# Fitting a minibinder to a DUF2493 domain-containing protein

How can one small protein cover an exposed tryptophan, balance an arginine's charge and hydrogen-bond to the edge of a strand? A site on the DUF2493 domain-containing protein of a Euryarchaeota archaeon poses this problem for a 68-residue minibinder. Every structure here, and every verdict on whether binding rises, falls or holds, is computed rather than measured.

Target sequence: MPEVLPSGQEAVDKFAGKDLNNDGNIVNLVVCGNSRFYQTDWVEHRLDQWVSWNSKPDLVILGGASGVDSLVEKWATENHIQLAIFNEAWNEPRIGEQDTGRPEASPKLGSKMLDYATHVLAFPGPKSKWTTTMINKAIDRSIPLVSIPTPTALD

Starting binder: MTEEDVYQIFAQIKERYSDLDLLPENEKRFLEAVRNGEEIKYFENTFIDPKDGEELIHYLPVRDFKLN

Structure prediction before any mutation:
Amino acid sequence: MPEVLPSGQEAVDKFAGKDLNNDGNIVNLVVCGNSRFYQTDWVEHRLDQWVSWNSKPDLVILGGASGVDSLVEKWATENHIQLAIFNEAWNEPRIGEQDTGRPEASPKLGSKMLDYATHVLAFPGPKSKWTTTMINKAIDRSIPLVSIPTPTALD
Amino acid sequence: MTEEDVYQIFAQIKERYSDLDLLPENEKRFLEAVRNGEEIKYFENTFIDPKDGEELIHYLPVRDFKLN
């Protein structure tokens, strides 16, 4: 049964790099995406499809944002997949502007999440600067990455 | 990397993602890159899901592929 831990760092320290599913693969999947996207069936389909190409993740790593992150958290829980959620990094100070704890994560958050990633799955929206930054960081680190832009919000 | 390496890698890509339609210009672009002496670290591939027409982009590091 997955454990709920107080921090994403604590969860990755305990679980990253382990074959928790006993399937011979080690999959630590970072998911990030459109924080304003809530089409549950679409996200679940794309997650199931991703699993069909790879394997069930041993660990899903999230930034704790709204939208895609919240839907992925629900999916991982329902599939009994261990979560690492880096909520604590959202409130870290930013240089230059008044830090208000806005939905944009600190620069350190992306690096912390990717330090343990074997794979990245990104669901960018049309103005998703954070998700684009994560995509570029994954490319720079040679981490296998799938990017599936969220459809335009017509519902 | 050689053109034969690119052919072997794309055979693996087509097999692994057989549920998706790989755009044909993806392989052509990488063959041209090899011919021009360019370093390839990633195979960026655009796929179309035939079930719904959605575009999916896979960034596949060279090291993930078996060459012999």

The starting binder is the first lead. Its second strand pairs with target L145 and S147, while Y17, D19 and L20 gather around target W53, and D49 and D52 form salt bridges with target R46. Residues are the binder's unless marked as the target's.

## Trial 1: I to Y at position 57, Y to M at 59, P to F at 61

Suppose these changes are present. Does the design become a poorer binder?

Result: Yes, it is predicted to be poorer, so the current lead stays. Strand pairing survives and F61 reaches target S142 and I143, but Y42 loses contact with target I139. That loss may contribute, though no single change can be blamed.

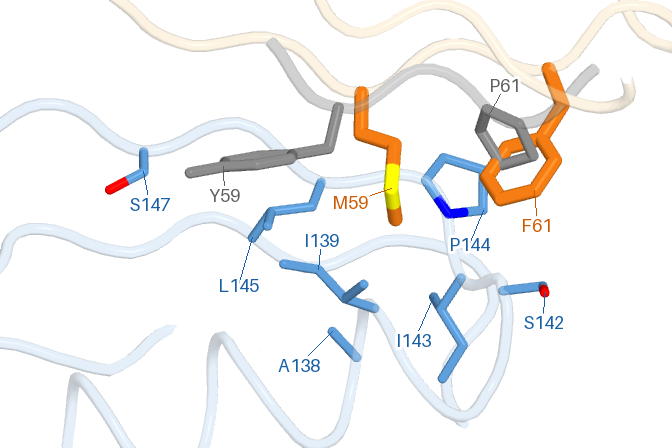
Y to M at position 59 and P to F at 61 near target I139, P144 and L145, with old side chains gray, new ones orange and target residues blue. Throughout, dashed lines are the polar contacts of just the one model drawn; the description keeps to bonds found in a majority of the models.

## Trial 2: D to E at position 49, R to K at 63, D to Y at 64

If only these differ from the current lead, does binding remain the same?

Result: No, predicted binding falls sharply, and the changes are dropped. The variant cannot be placed reliably. D49 had engaged target R46 and Q49, and R63 target S142. Both replacements preserve charge, so side-chain geometry may matter, or Y64 may interfere.

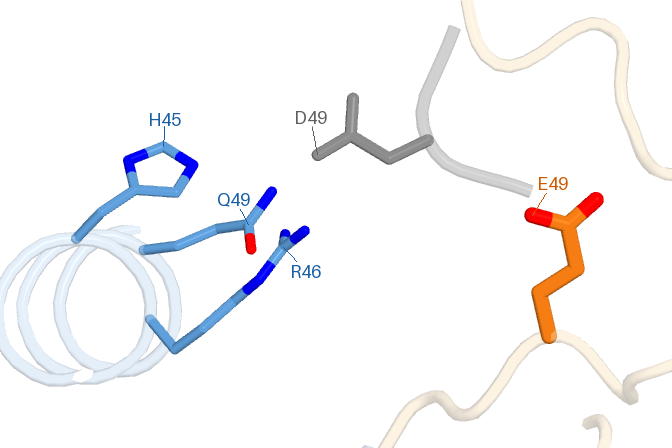
D to E at position 49, overlaid on the earlier pose near target H45, R46 and Q49.

## Trial 3: R to K at position 16, K to R at 41, E to D at 54

Do these changes improve recognition of the target?

Result: Yes, modelled recognition improves, and this becomes the current lead. R41 gains a hydrogen bond to the backbone of target I139. Where E54 merely rested against target R46, the shorter D54 forms a salt bridge and also bonds to target W42. These gains plausibly outweigh K16 trading hydrogen bonds for packing against target W53.

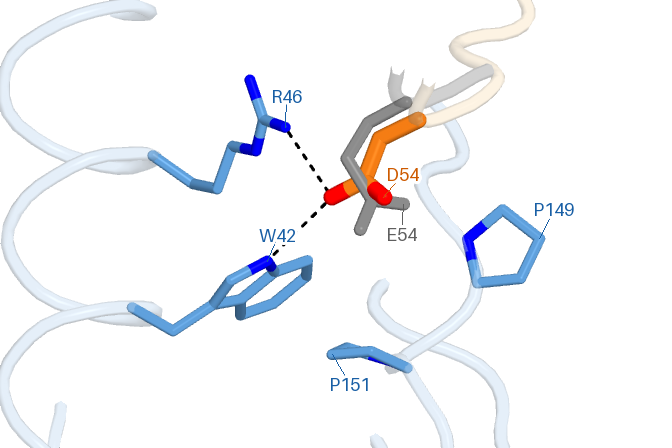
E to D at position 54, near target W42 and R46.

## Trial 4: D to T at position 52

Does threonine improve complementarity at the interface?

Result: No, predicted binding is about unchanged, and D52 stays. Its salt bridge to target R46 becomes a hydrogen bond, and D49 releases target Q49. D49 and D54 may already supply enough negative charge.

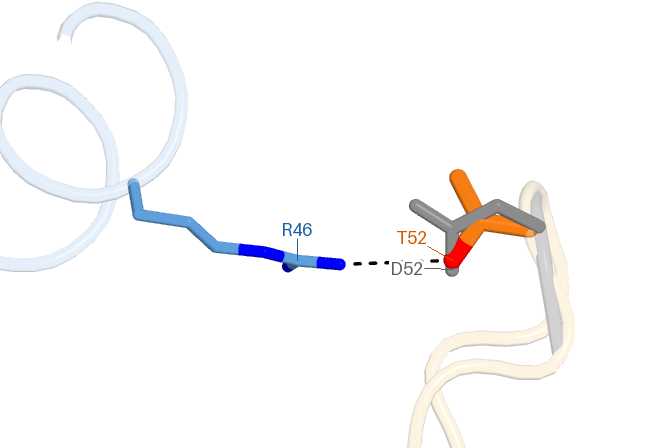
D to T at position 52, near target R46.

## Trial 5: E to P at position 55

Suppose proline sits here. Is the binder poorer?

Result: No, it is expected to be about as good, and E55 stays. Either residue only grazes target S147, I148 and P149, which may explain why this strand position tolerates proline.

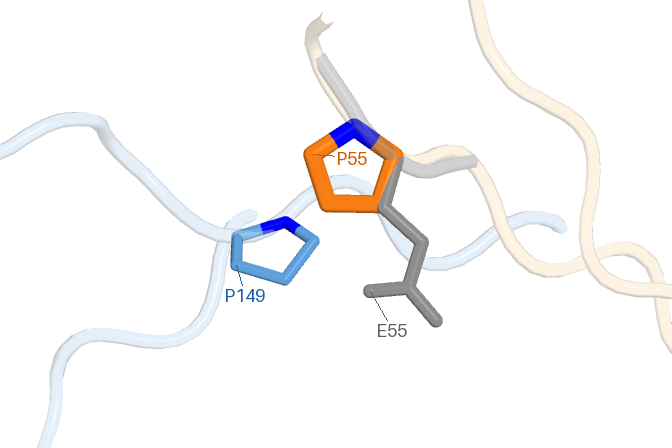
E to P at position 55, near target P149.

## Trial 6: R to A at position 41, D to Y at 49, E to N at 55

With only these differences, does binding remain the same?

Result: No, computed binding drops greatly, and the current lead stands. No dependable pose emerges. Alanine cannot make R41's side-chain hydrogen bond, and tyrosine lacks D49's charge for target R46, so either loss could contribute.

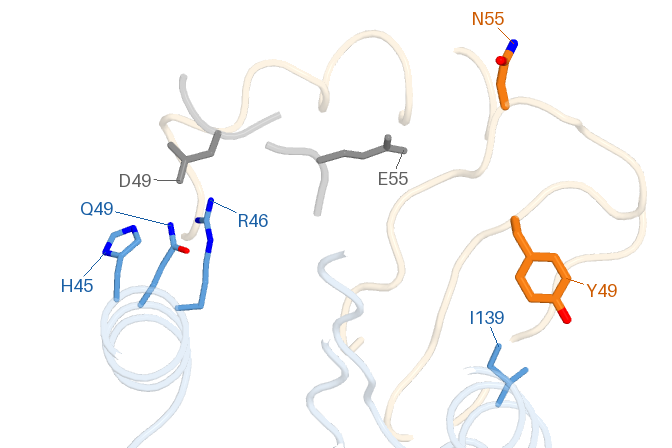
E to N at position 55 and D to Y at 49, overlaid on the earlier pose with target R46, Q49 and I139.

## Trial 7: K to Q at position 16, D to E at 52, R to P at 63

Does this combination confer better recognition?

Result: No, predicted recognition is far worse, and it is discarded. Q16 hydrogen-bonds to target W53 and N54, but E52 loses the salt bridge to target R46 and P63 lets go of target S142. The binder shifts, and H58 parts from target W53 and V146.

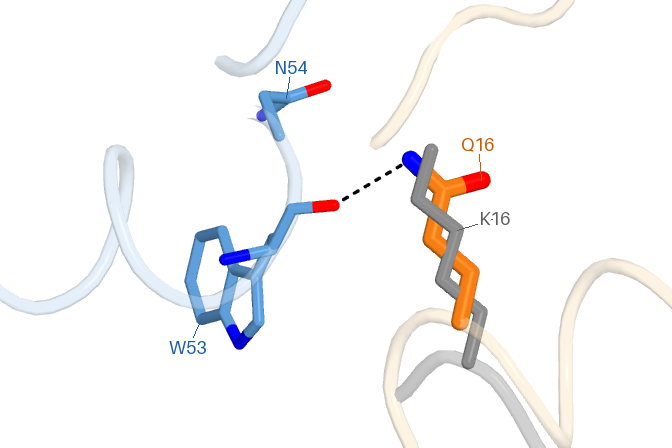
K to Q at position 16, near target W53 and N54.

## Trial 8: H to I at position 58

Does isoleucine improve the fit to the target?

Result: Yes, predicted binding improves, and I58 joins the current lead. Histidine touched target W53 and V146. Isoleucine keeps only the latter contact, while K16 gains a hydrogen bond to target N54. A nonpolar, strand-favoring side chain may suit the neighboring valine better.

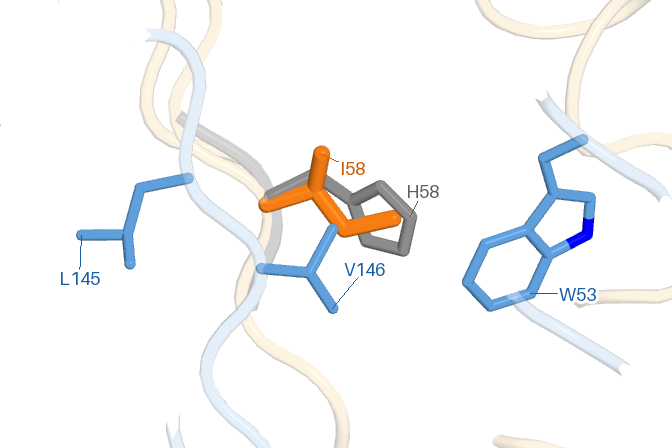
H to I at position 58, near target W53, L145 and V146.

## Trial 9: L to N at position 20

Suppose this loop carries asparagine. Does the binder become poorer?

Result: Yes, it is modelled as poorer, so L20 stays. Leucine lies against target W53, whereas polar asparagine hardly reaches it, probably leaving the ring less covered. I58 picks up contact with that ring, but hydrogen bonds from K16 to target N54 and D49 to target Q49 disappear.

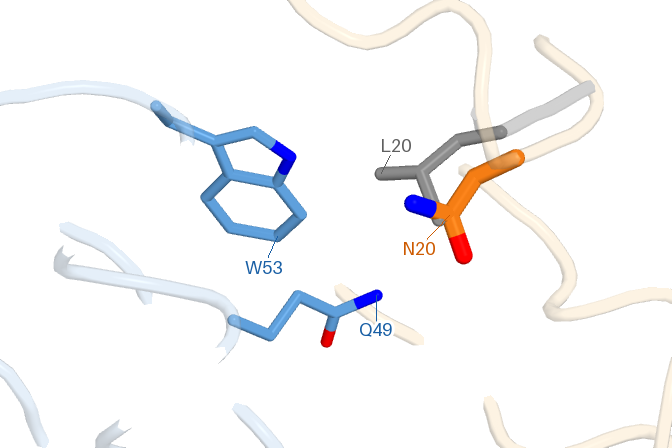
L to N at position 20, near target Q49 and W53.

## Trial 10: K to R at position 16, Y to A at 17, R to E at 41

If nothing else differs, does binding hold steady?

Result: No, predicted binding decreases greatly, and none is kept. R16 still bonds to target N54, but little A17 scarcely meets target W53, and E41 loses R41's hydrogen bond, by now to target S142. These losses seem the likeliest causes.

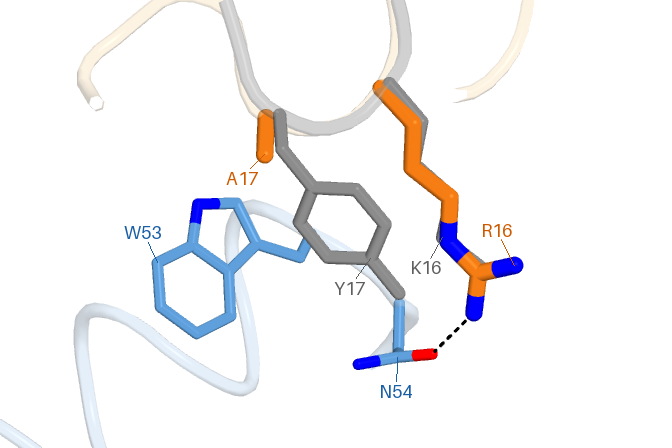
K to R at position 16 and Y to A at 17, near target W53 and N54.

## Trial 11: Y to I at position 17, D to F at 54, P to H at 61

Do these changes help the binder recognize its target?

Result: No, computed recognition worsens sharply, and the current lead remains. Y17 had covered target W53, D54 had bonded to target W42 and R46, and P61 had rested on target S142 and P144. Without a trustworthy new pose, the cause is unresolved.

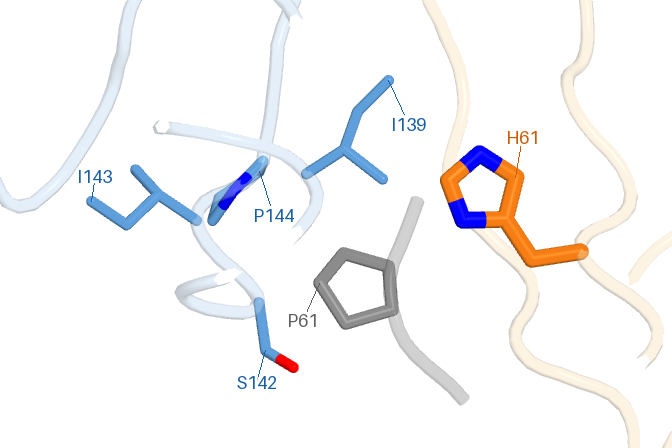
P to H at position 61, overlaid on the earlier pose near target S142 and P144.

## Trial 12: L to I at position 56

Does this isomer improve complementarity?

Result: No, expected binding is much the same, and L56 stays. Both side chains nestle against target W53 and I148, suggesting that nonpolar bulk matters more here than branching.

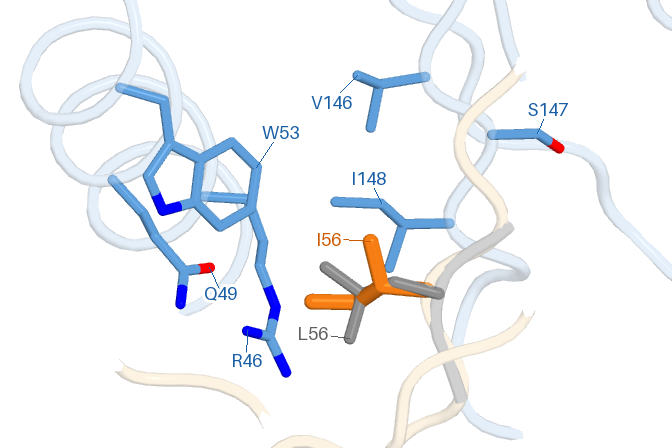
L to I at position 56, near target W53 and I148.

## Trial 13: I to T at position 57

Suppose threonine takes this place. Is the binder poorer?

Result: No, it is predicted to do about as well, and I57 stays. The hydrogen bond to target S147 runs between backbones, so threonine makes it too.

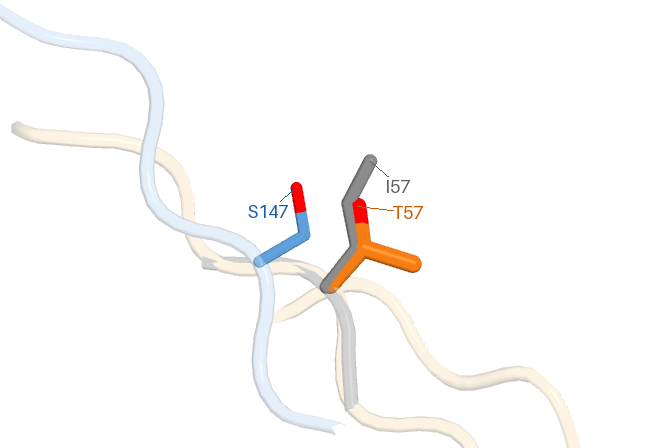
I to T at position 57, near target S147.

## Trial 14: E to L at position 3

If this is the only difference, does binding remain the same?

Result: Yes, modelled binding is about the same, and E3 stays. Neither residue makes lasting contact with the target from this part of the first helix.

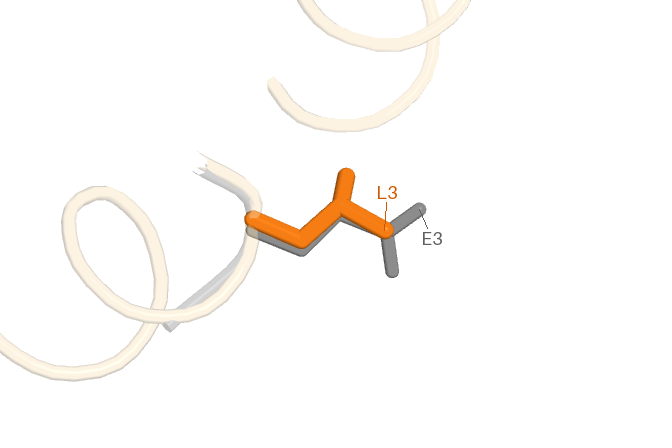
E to L at position 3, with no target residue close enough to draw.

## Trial 15: L to F at position 20, D to G at 49, I to L at 58

Does this set confer improved recognition?

Result: No, predicted recognition is much worse, and the set is dropped. F20 and L58 keep their partners, but G49 abandons target R46 and Q49. D52 also loses its salt bridge, and D19 its hold on target W53. Removing D49 is a plausible cause, though it is not isolated.

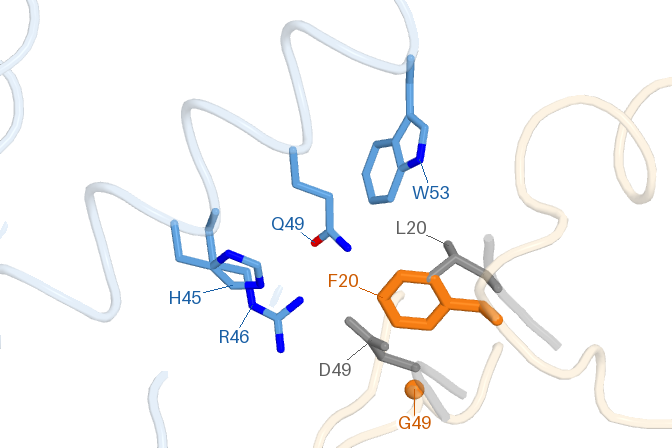
L to F at position 20 and D to G at 49, near target R46, Q49 and W53.

## Trial 16: K to R at position 16, I to T at 57, I to M at 58

Do these changes make the surfaces more complementary?

Result: No, computed binding hardly moves, and the current lead stands. T57 preserves strand pairing. M58 adds contact with target W53 while R16 mostly withdraws from target W53 and N54, so the effects may cancel.

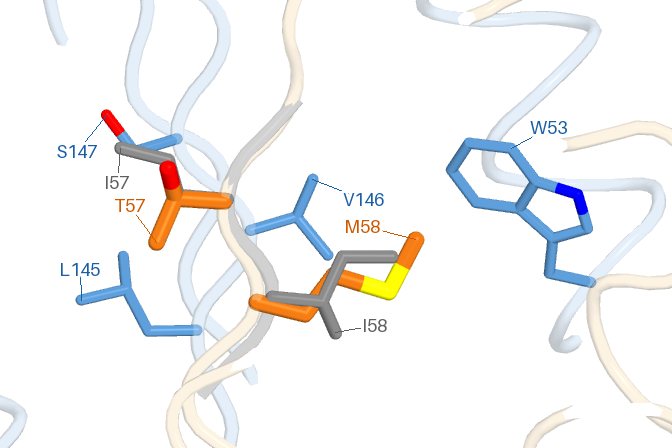
I to M at position 58 and I to T at 57, near target W53, V146 and S147.

## Trial 17: Y to F at position 59

Suppose the ring is phenylalanine's. Is the binder poorer?

Result: No, it is expected to be about equal, and Y59 stays. Both rings lie on target I139 and L145 with the backbone bond intact, so the hydroxyl appears dispensable.

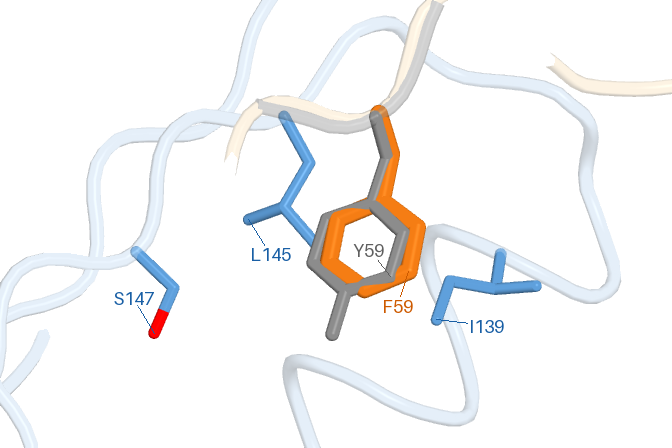
Y to F at position 59, near target I139 and L145.

## Trial 18: V to A at position 34, Y to I at 42, D to T at 52

With these as the only differences, does binding stay the same?

Result: No, predicted binding increases, and all three enter the current lead. I42 keeps tyrosine's contact with target I139 but not target S142. T52 swaps a salt bridge for a hydrogen bond to target R46, D49 releases target Q49, and position 34 still has no stable target contact. T52 alone was neutral in an earlier lead, hinting at a role for the other changes, but the contacts do not explain the gain.

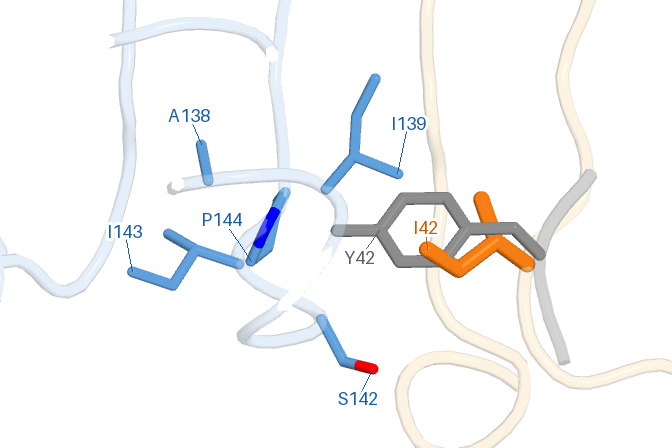
Y to I at position 42, near target I139 and S142.

## What this target wants from a binder

The best design comes from trial 18. It has a confidently modelled interface and is predicted to bind far better than the start, carrying the new residues K16, A34, R41, I42, T52, D54 and I58.

Final sequence: MTEEDVYQIFAQIKEKYSDLDLLPENEKRFLEAARNGEEIRIFENTFIDPKTGDELIIYLPVRDFKLN

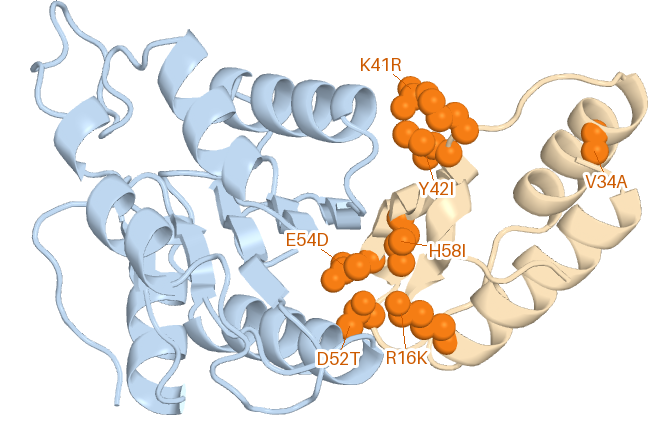
The final complex, with the target pale blue, the binder pale orange and side chains that differ from the start as orange spheres.

The predictions favor aromatic or aliphatic cover for target W53 from positions 17, 20 and 56. They favor aspartates at 49 and 54 facing target R46, with a neutral hydrogen-bonding residue sufficient at 52. Backbone pairing at 57 and 59 holds the target's strand, supported by a nonpolar side chain at 58 and an aromatic ring at 59. R41, I42, P61 and R63 engage the target's stretch from I139 to P144.

Positions 3, 55 and 57 appear tolerant. The clearest single change to avoid is polar asparagine at 20. Designs that replace Y17, D49 or R63, or put alanine or glutamate at 41, are all predicted to bind far worse, although each of those changes comes with others.